Researcher: The target is biotin carboxylase, possibly just one domain of it: MAEDVRAEMVSTVFQVVVSAGDEVKQGDTLVILESMKMEIPVIAEEPGRVTSIDVKVGDVIQQGDLIAVIS

The starting antibody Fv is: VH: QVQLVQSGAEVKKPGASVKVSCKASGYIFENSLIHWVRQAPGQRLEWMGWISIDNGVTRYSQKFQDRVTITRDTSTTTAYMELSSLRSEDTAVYYCALNVKLGMQLWIGIWGQGTMVTVSS VL: DIVMTQSPDSLAVSLGERATINCKSSQSLLQPNIGKNSLAWYQQKPGQPPNLLIYWASNRASGVPDRFSGSGSGTDFTLTISSLQAEDVAVYYCHQLRFSSYTFGGGTKVEIK

Backbone model:
Amino acid sequence: MAEDVRAEMVSTVFQVVVSAGDEVKQGDTLVILESMKMEIPVIAEEPGRVTSIDVKVGDVIQQGDLIAVIS
Amino acid sequence: QVQLVQSGAEVKKPGASVKVSCKASGYIFENSLIHWVRQAPGQRLEWMGWISIDNGVTRYSQKFQDRVTITRDTSTTTAYMELSSLRSEDTAVYYCALNVKLGMQLWIGIWGQGTMVTVSS
Amino acid sequence: DIVMTQSPDSLAVSLGERATINCKSSQSLLQPNIGKNSLAWYQQKPGQPPNLLIYWASNRASGVPDRFSGSGSGTDFTLTISSLQAEDVAVYYCHQLRFSSYTFGGGTKVEIK
């Protein structure tokens, strides 16, 4: 079953840690966002394979925007 | 195996600019950042900024943002750091560095050999 | 901005003895959603670039001998060298990665007594 990983707040994509095709475990960091000068890791909630990364370093994203898909 | 090779030592006068190059060879993962960090003699490491090799997006330390410019050349996989309006306190070794992925997080882990920049009248 | 403070500034330790280096941050380095601290330790030998020793406050990087250990959480962190070797003479830095204006500690010089 696919997990859609979405932004929880307005933020800037600071780093992209994984690539499409990577295997991840629960709690693995997918991307790092920046909000209010703090780095905020976005983690996988379930184990799986990263099927897409939908953001790039520097993107400004809104709450609800798709970051990654894990299946 | 990734290596970072920097340009040679430089001697500059106050008020001049310096541009240091950092050539990456080997495999670089997608969305890699090249950081610039300097170290004056006997002083701590100071982060200056980073550039994304892939798309050229930069971030600068507030201390240096008015004087530093970081650029890259994708065809040669080379980053550049230019520091303008040099002062004697800018005498330092300037390092470029790449992130490594450890424990599913990015850490500054691969360092160039350093470039000594001496600013003297 | 975040301040990283190391102590002591220098220490001299006999071969085979324990060296202890402290690092204090002005703000917590704990990532709440991960439960891990965004704190790294670096070793810099004379004339060389820094070398990553410890990530996530306590995890040894590849190839780092097990005499190096990191501990602590929140604002207080410790690097321990359990049995100092001659090749461990270096300056050691802590480095925080929770805040986007990255900062290093002032360094601790370790020497052979």

Where does it sit?

Modeller: On the target's strands and loops around Phe14, Gln15, Glu39 and Val57. All structures and outcomes here are computed predictions, untested by experiment. Numbering is sequential along each chain. Antibody residues are marked heavy or light; the rest are the target's. Variants are compared with the template, the best design so far.

Researcher: Heavy Asn55 hydrogen-bonds to Val57's backbone, and light Phe99 rests against Met38. Does mutating heavy asparagine 55 to aspartate and light phenylalanine 99 to methionine help or harm?

Modeller: It harms predicted binding. Light Met99 still meets Met38, but heavy Asp55 loses the bond, plausibly because aspartate cannot donate one. Contacts gained elsewhere do not compensate.

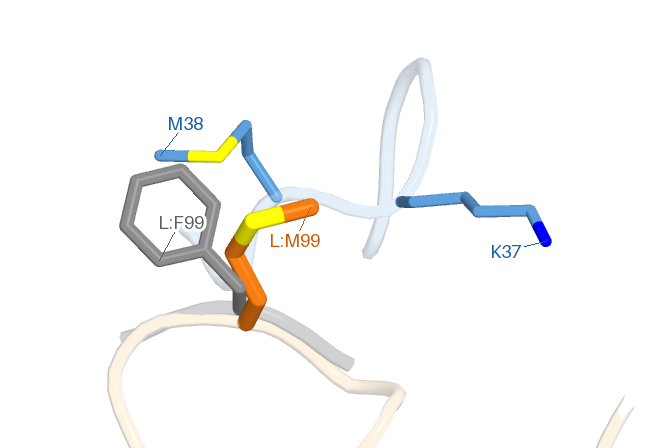
Light phenylalanine 99 to methionine beside Lys37 and Met38, with the old side chain gray, the new orange and target residues blue. Dashes in these pictures mark polar contacts in a single prediction; the discussion ignores those that don't recur across predictions.

Researcher: Heavy Asn99 only grazes Gln15. True or false: heavy asparagine 99 to glutamine strengthens binding.

Modeller: False; predicted binding is essentially unchanged, so the template stays. The longer amide hydrogen-bonds to Gln15, perhaps gaining little over bonding to water.

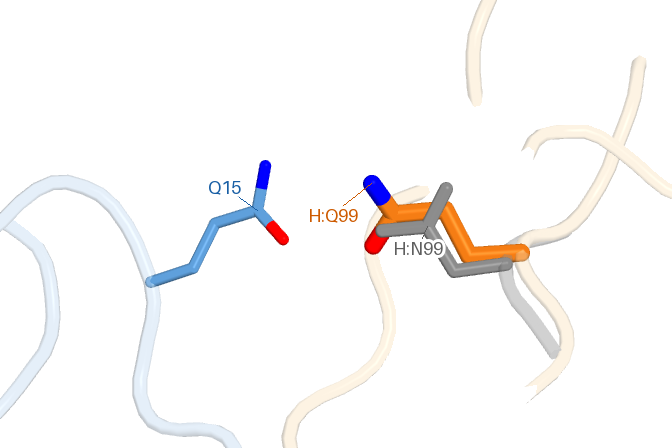
Heavy asparagine 99 to glutamine, beside Gln15.

Researcher: Light Ser100 touches Phe14 and hydrogen-bonds to Glu34 and Lys37's backbone. Light Tyr102 touches Phe14 and bonds to Gln15 and Glu39. Do light serine 100 to alanine and light tyrosine 102 to glutamine damage the interface?

Modeller: Yes, modelled binding suffers. Both replacements only skim the target. Losing that hydrogen-bond network is the likely cause, though each mutation's share is unknown.

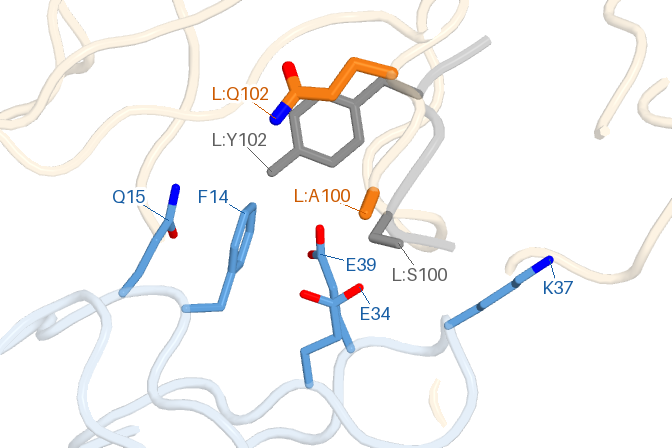
Light serine 100 to alanine and light tyrosine 102 to glutamine, with Phe14, Gln15, Glu34, Lys37 and Glu39.

Researcher: Heavy Leu106 lies against Gln15. Tell me plainly how heavy leucine 106 to threonine fares with light serine 100 to glutamate, at that serine by Glu34.

Modeller: It harms predicted binding greatly, and no reliable pose emerges. Glutamate may be repelled by Glu34 and Glu39, while threonine may cover Gln15 less well.

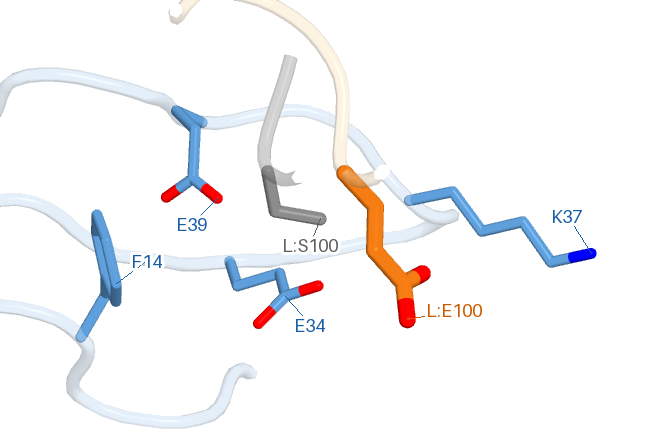
Light serine 100 to glutamate, among Phe14, Glu34, Lys37 and Glu39.

Researcher: Heavy Met104 contacts Asp28, and heavy Asn55 has its Val57 bond. True or false: heavy asparagine 55 to leucine with heavy methionine 104 to asparagine improves binding.

Modeller: False; predicted binding weakens, and the pose is uncertain. Leucine's side chain cannot make that bond, and asparagine may be too short to replace methionine.

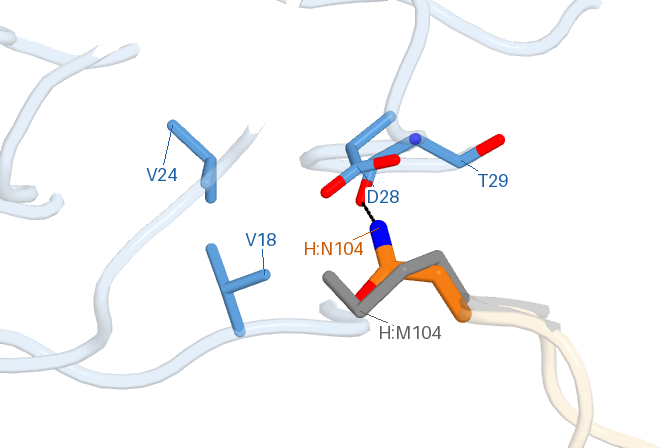
Heavy methionine 104 to asparagine, near Val18, Val24, Asp28 and Thr29.

Researcher: Heavy Ser52 brushes Val57, and light Phe99 contacts Met38. Would heavy serine 52 to arginine plus light phenylalanine 99 to valine hurt?

Modeller: Yes, predicted binding suffers badly, with no dependable pose. Arginine might crowd Val57 or repel Lys56, and valine might fall short of Met38.

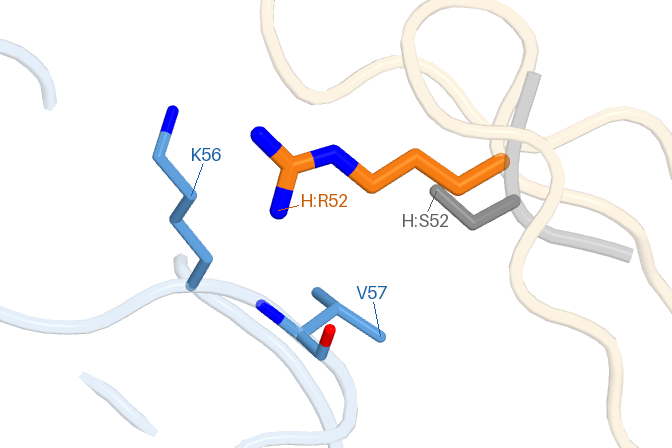
Heavy serine 52 to arginine, near Lys56 and Val57.

Researcher: Heavy Glu30 hardly reaches Ser19. Heavy Arg59 lies on Phe14 and forms a salt bridge with Glu34. Do heavy glutamate 30 to isoleucine and heavy arginine 59 to phenylalanine help or harm?

Modeller: They help predicted binding, and both enter the template. Heavy Ile30 makes no lasting contact, while heavy Phe59 stays on Phe14. The salt bridge goes, as do light Ser100's bond to Glu34 and light Tyr102's contact with Phe14. Aromatic packing may outweigh these losses, or shedding a negative charge may suit this acidic target.

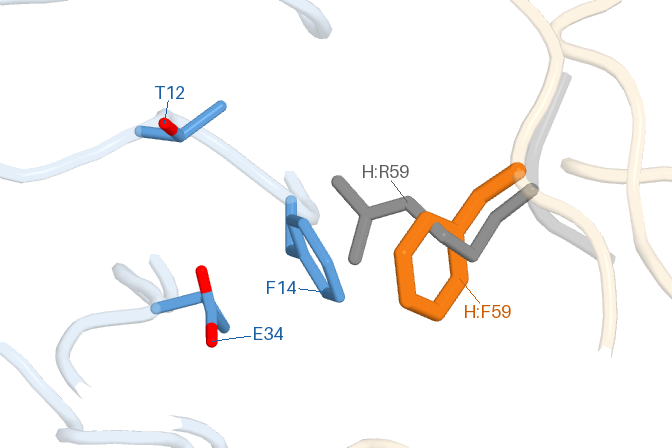
Heavy arginine 59 to phenylalanine, with Thr12, Phe14 and Glu34.

Researcher: Heavy Ser52 now sits against Val57, and light Asn33 hydrogen-bonds to Pro41's backbone. True or false: heavy serine 52 to arginine with light asparagine 33 to proline strengthens binding.

Modeller: False; predicted binding is much weaker, without a trustworthy pose. Arginine again may not fit, though it has only appeared in pairs, and proline cannot donate a hydrogen bond.

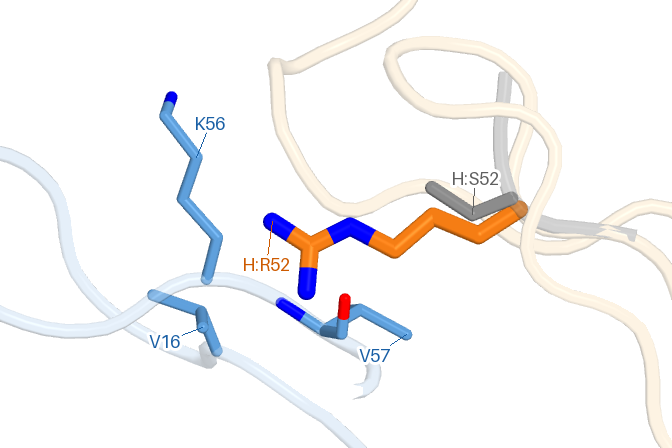
Heavy serine 52 to arginine, overlaid on the template's pose near Val16, Lys56 and Val57.

Researcher: Light Gln31 leans on Pro41, and light Leu97 grazes Glu39. Do light glutamine 31 to proline and light leucine 97 to phenylalanine damage the interface?

Modeller: Yes, severely in the prediction, and the pose is unresolved. Proline could distort the first light loop, or the bulkier ring could displace the third.

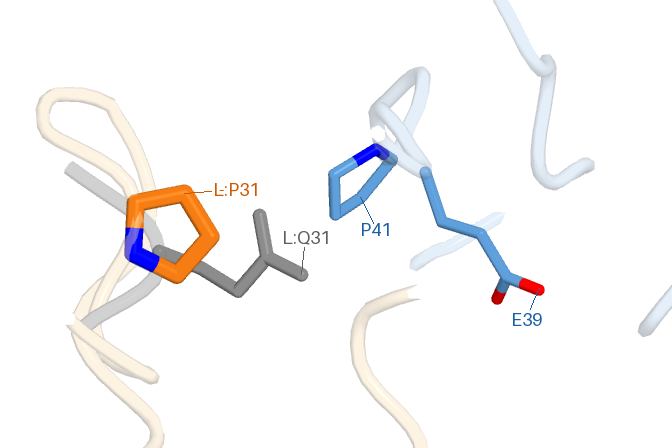
Light glutamine 31 to proline, overlaid on the template's pose near Glu39 and Pro41.

Researcher: Heavy Trp50 spans Phe14 and Val57, and heavy Ser52 also contacts Val57. Do heavy tryptophan 50 to isoleucine and heavy serine 52 to leucine help or harm?

Modeller: They harm predicted binding greatly. Heavy Ile50 keeps only Phe14, and heavy Leu52 meets Val57. Light Tyr102 regains Phe14 but loses its Glu39 bond, and light Ser100 leaves Phe14. Removing the ring or enlarging the serine may shift the fit.

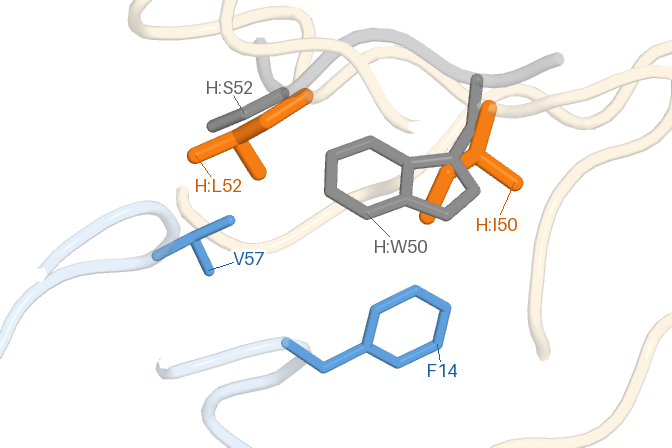
Heavy tryptophan 50 to isoleucine and heavy serine 52 to leucine, with Phe14 and Val57.

Researcher: Heavy Asn31 rests on Val16, and light Phe99 on Met38. True or false: heavy asparagine 31 to aspartate with light phenylalanine 99 to valine improves binding.

Modeller: False; predicted binding falls sharply, leaving no credible pose. Aspartate may be unwelcome beside nonpolar Val16. Both variants with light Val99 fare badly, but neither isolates it.

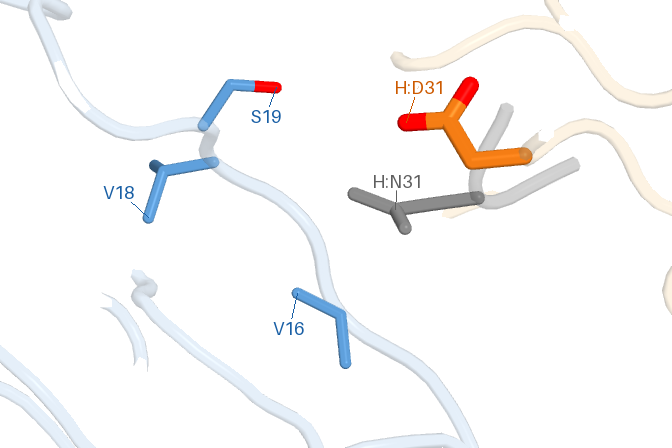
Heavy asparagine 31 to aspartate, overlaid on the template's pose near Val16, Val18 and Ser19.

Researcher: Would heavy asparagine 55 to arginine alone, replacing the bond partner of Val57's backbone, hurt?

Modeller: Yes, predicted binding suffers greatly, and no pose is convincing. Arginine can donate hydrogen bonds, but is probably too long here and may repel Lys56. Alongside the aspartate and leucine variants, this suggests a need for a short, neutral donor.

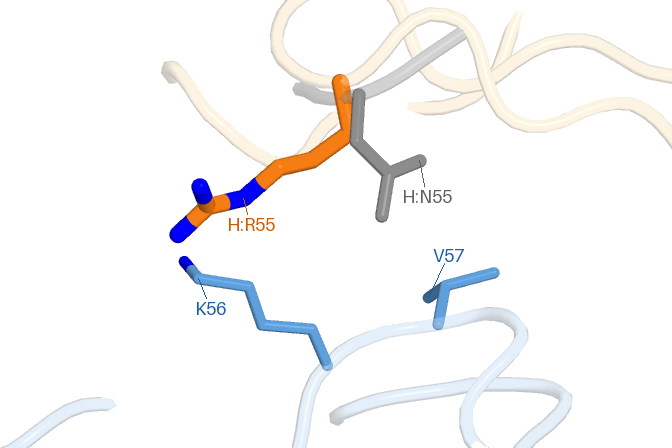
Heavy asparagine 55 to arginine, overlaid on the template's pose near Lys56 and Val57.

Researcher: Heavy Lys101 touches Val17, bonds to its backbone and pairs with Asp22. Does heavy lysine 101 to arginine help or harm?

Modeller: It helps predicted binding and joins the template. Arginine keeps all those contacts; heavy Asn31 gains a bond to Val18's backbone, while light Ser100's side chain loses its bond to Lys37. The broad guanidinium group may bridge Val17 and Asp22 more comfortably.

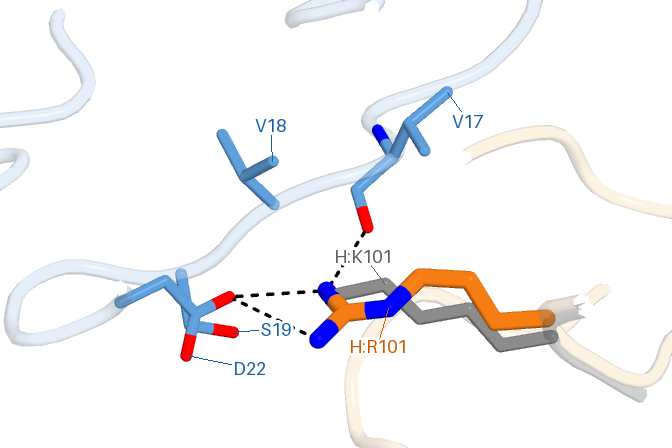
Heavy lysine 101 to arginine, with Val17, Val18, Ser19 and Asp22.

Researcher: Heavy Trp50 covers Phe14 and Val57, and light Arg98 bonds backbone to backbone with Glu39. True or false: heavy tryptophan 50 to phenylalanine with light arginine 98 to alanine strengthens binding.

Modeller: True, predicted binding improves, and the template takes both. Light Ala98 keeps the backbone bond. Heavy Phe50 touches only Phe14, as isoleucine did, so losing Val57 seems tolerable. Heavy Phe59 now reaches Thr12 and Gly58, and light Ser100 regains its Glu34 bond, although heavy Asn31 loses a bond to Val16. The smaller ring may let its neighbours settle, but either mutation could be responsible.

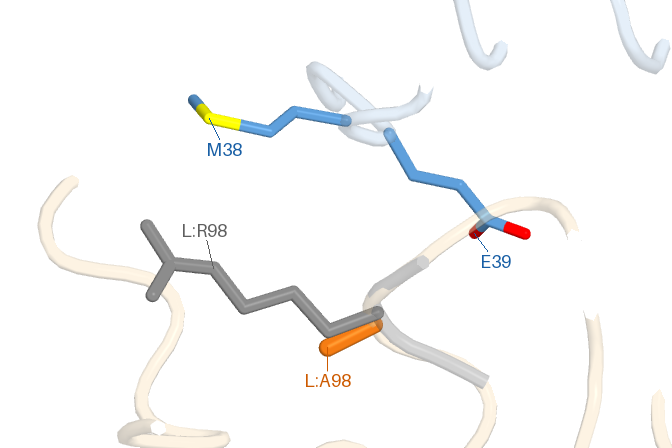
Light arginine 98 to alanine, beside Met38 and Glu39.

Researcher: Heavy Gln105 skims Val17, Thr29 and Ile32. Light Asn33 bonds to Pro41's backbone and touches Ile43. Do heavy glutamine 105 to arginine and light asparagine 33 to lysine damage the interface?

Modeller: No, predicted binding holds about level, so the template stays. Heavy Arg105 bonds to Gln15, contacts Ile32 and forms a salt bridge with Glu39. Light Lys33 loses the Pro41 bond, and light Ile34 leaves Ile43. Gains and losses may cancel.

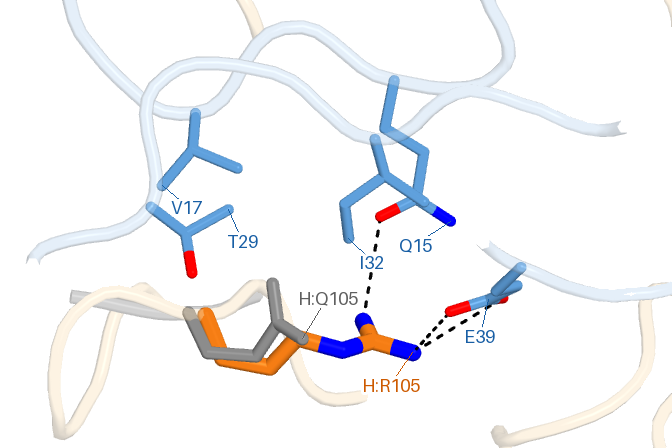
Heavy glutamine 105 to arginine, among Gln15, Val17, Thr29, Ile32 and Glu39.

Researcher: Which design is best overall?

Modeller: The one carrying heavy Ile30, Phe50, Phe59 and Arg101 with light Ala98. It is predicted to bind far better than the start, with a confidently modelled interface.

Its sequence is: VH: QVQLVQSGAEVKKPGASVKVSCKASGYIFINSLIHWVRQAPGQRLEWMGFISIDNGVTFYSQKFQDRVTITRDTSTTTAYMELSSLRSEDTAVYYCALNVRLGMQLWIGIWGQGTMVTVSS VL: DIVMTQSPDSLAVSLGERATINCKSSQSLLQPNIGKNSLAWYQQKPGQPPNLLIYWASNRASGVPDRFSGSGSGTDFTLTISSLQAEDVAVYYCHQLAFSSYTFGGGTKVEIK

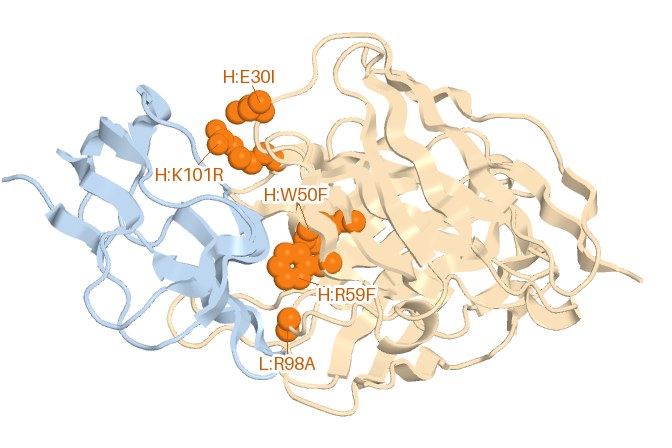
The whole final complex, with the target pale blue, the antibody pale orange and side chains that differ from the start as orange spheres.

Researcher: What does this target want from a binder?

Modeller: The predictions favor aromatic rings around Phe14, from heavy Phe50, heavy Phe59 and light Tyr102, and arginine at heavy 101 between Val17 and Asp22. They favor small polar partners too: heavy Asn55 for Val57's backbone, light Ser100 for Glu34 and Lys37, and probably light Asn33 for Pro41. Light 98 bonds through its backbone, so alanine suffices.

They argue against arginine at heavy 55. On weaker evidence from paired mutations, they also disfavor bulk at heavy 52, acids at heavy 31 or 55 or light 100, prolines at light 31 or 33, and shrinking light Phe99 or heavy Leu106. An extra hydrogen bond or salt bridge does not by itself ensure better predicted binding.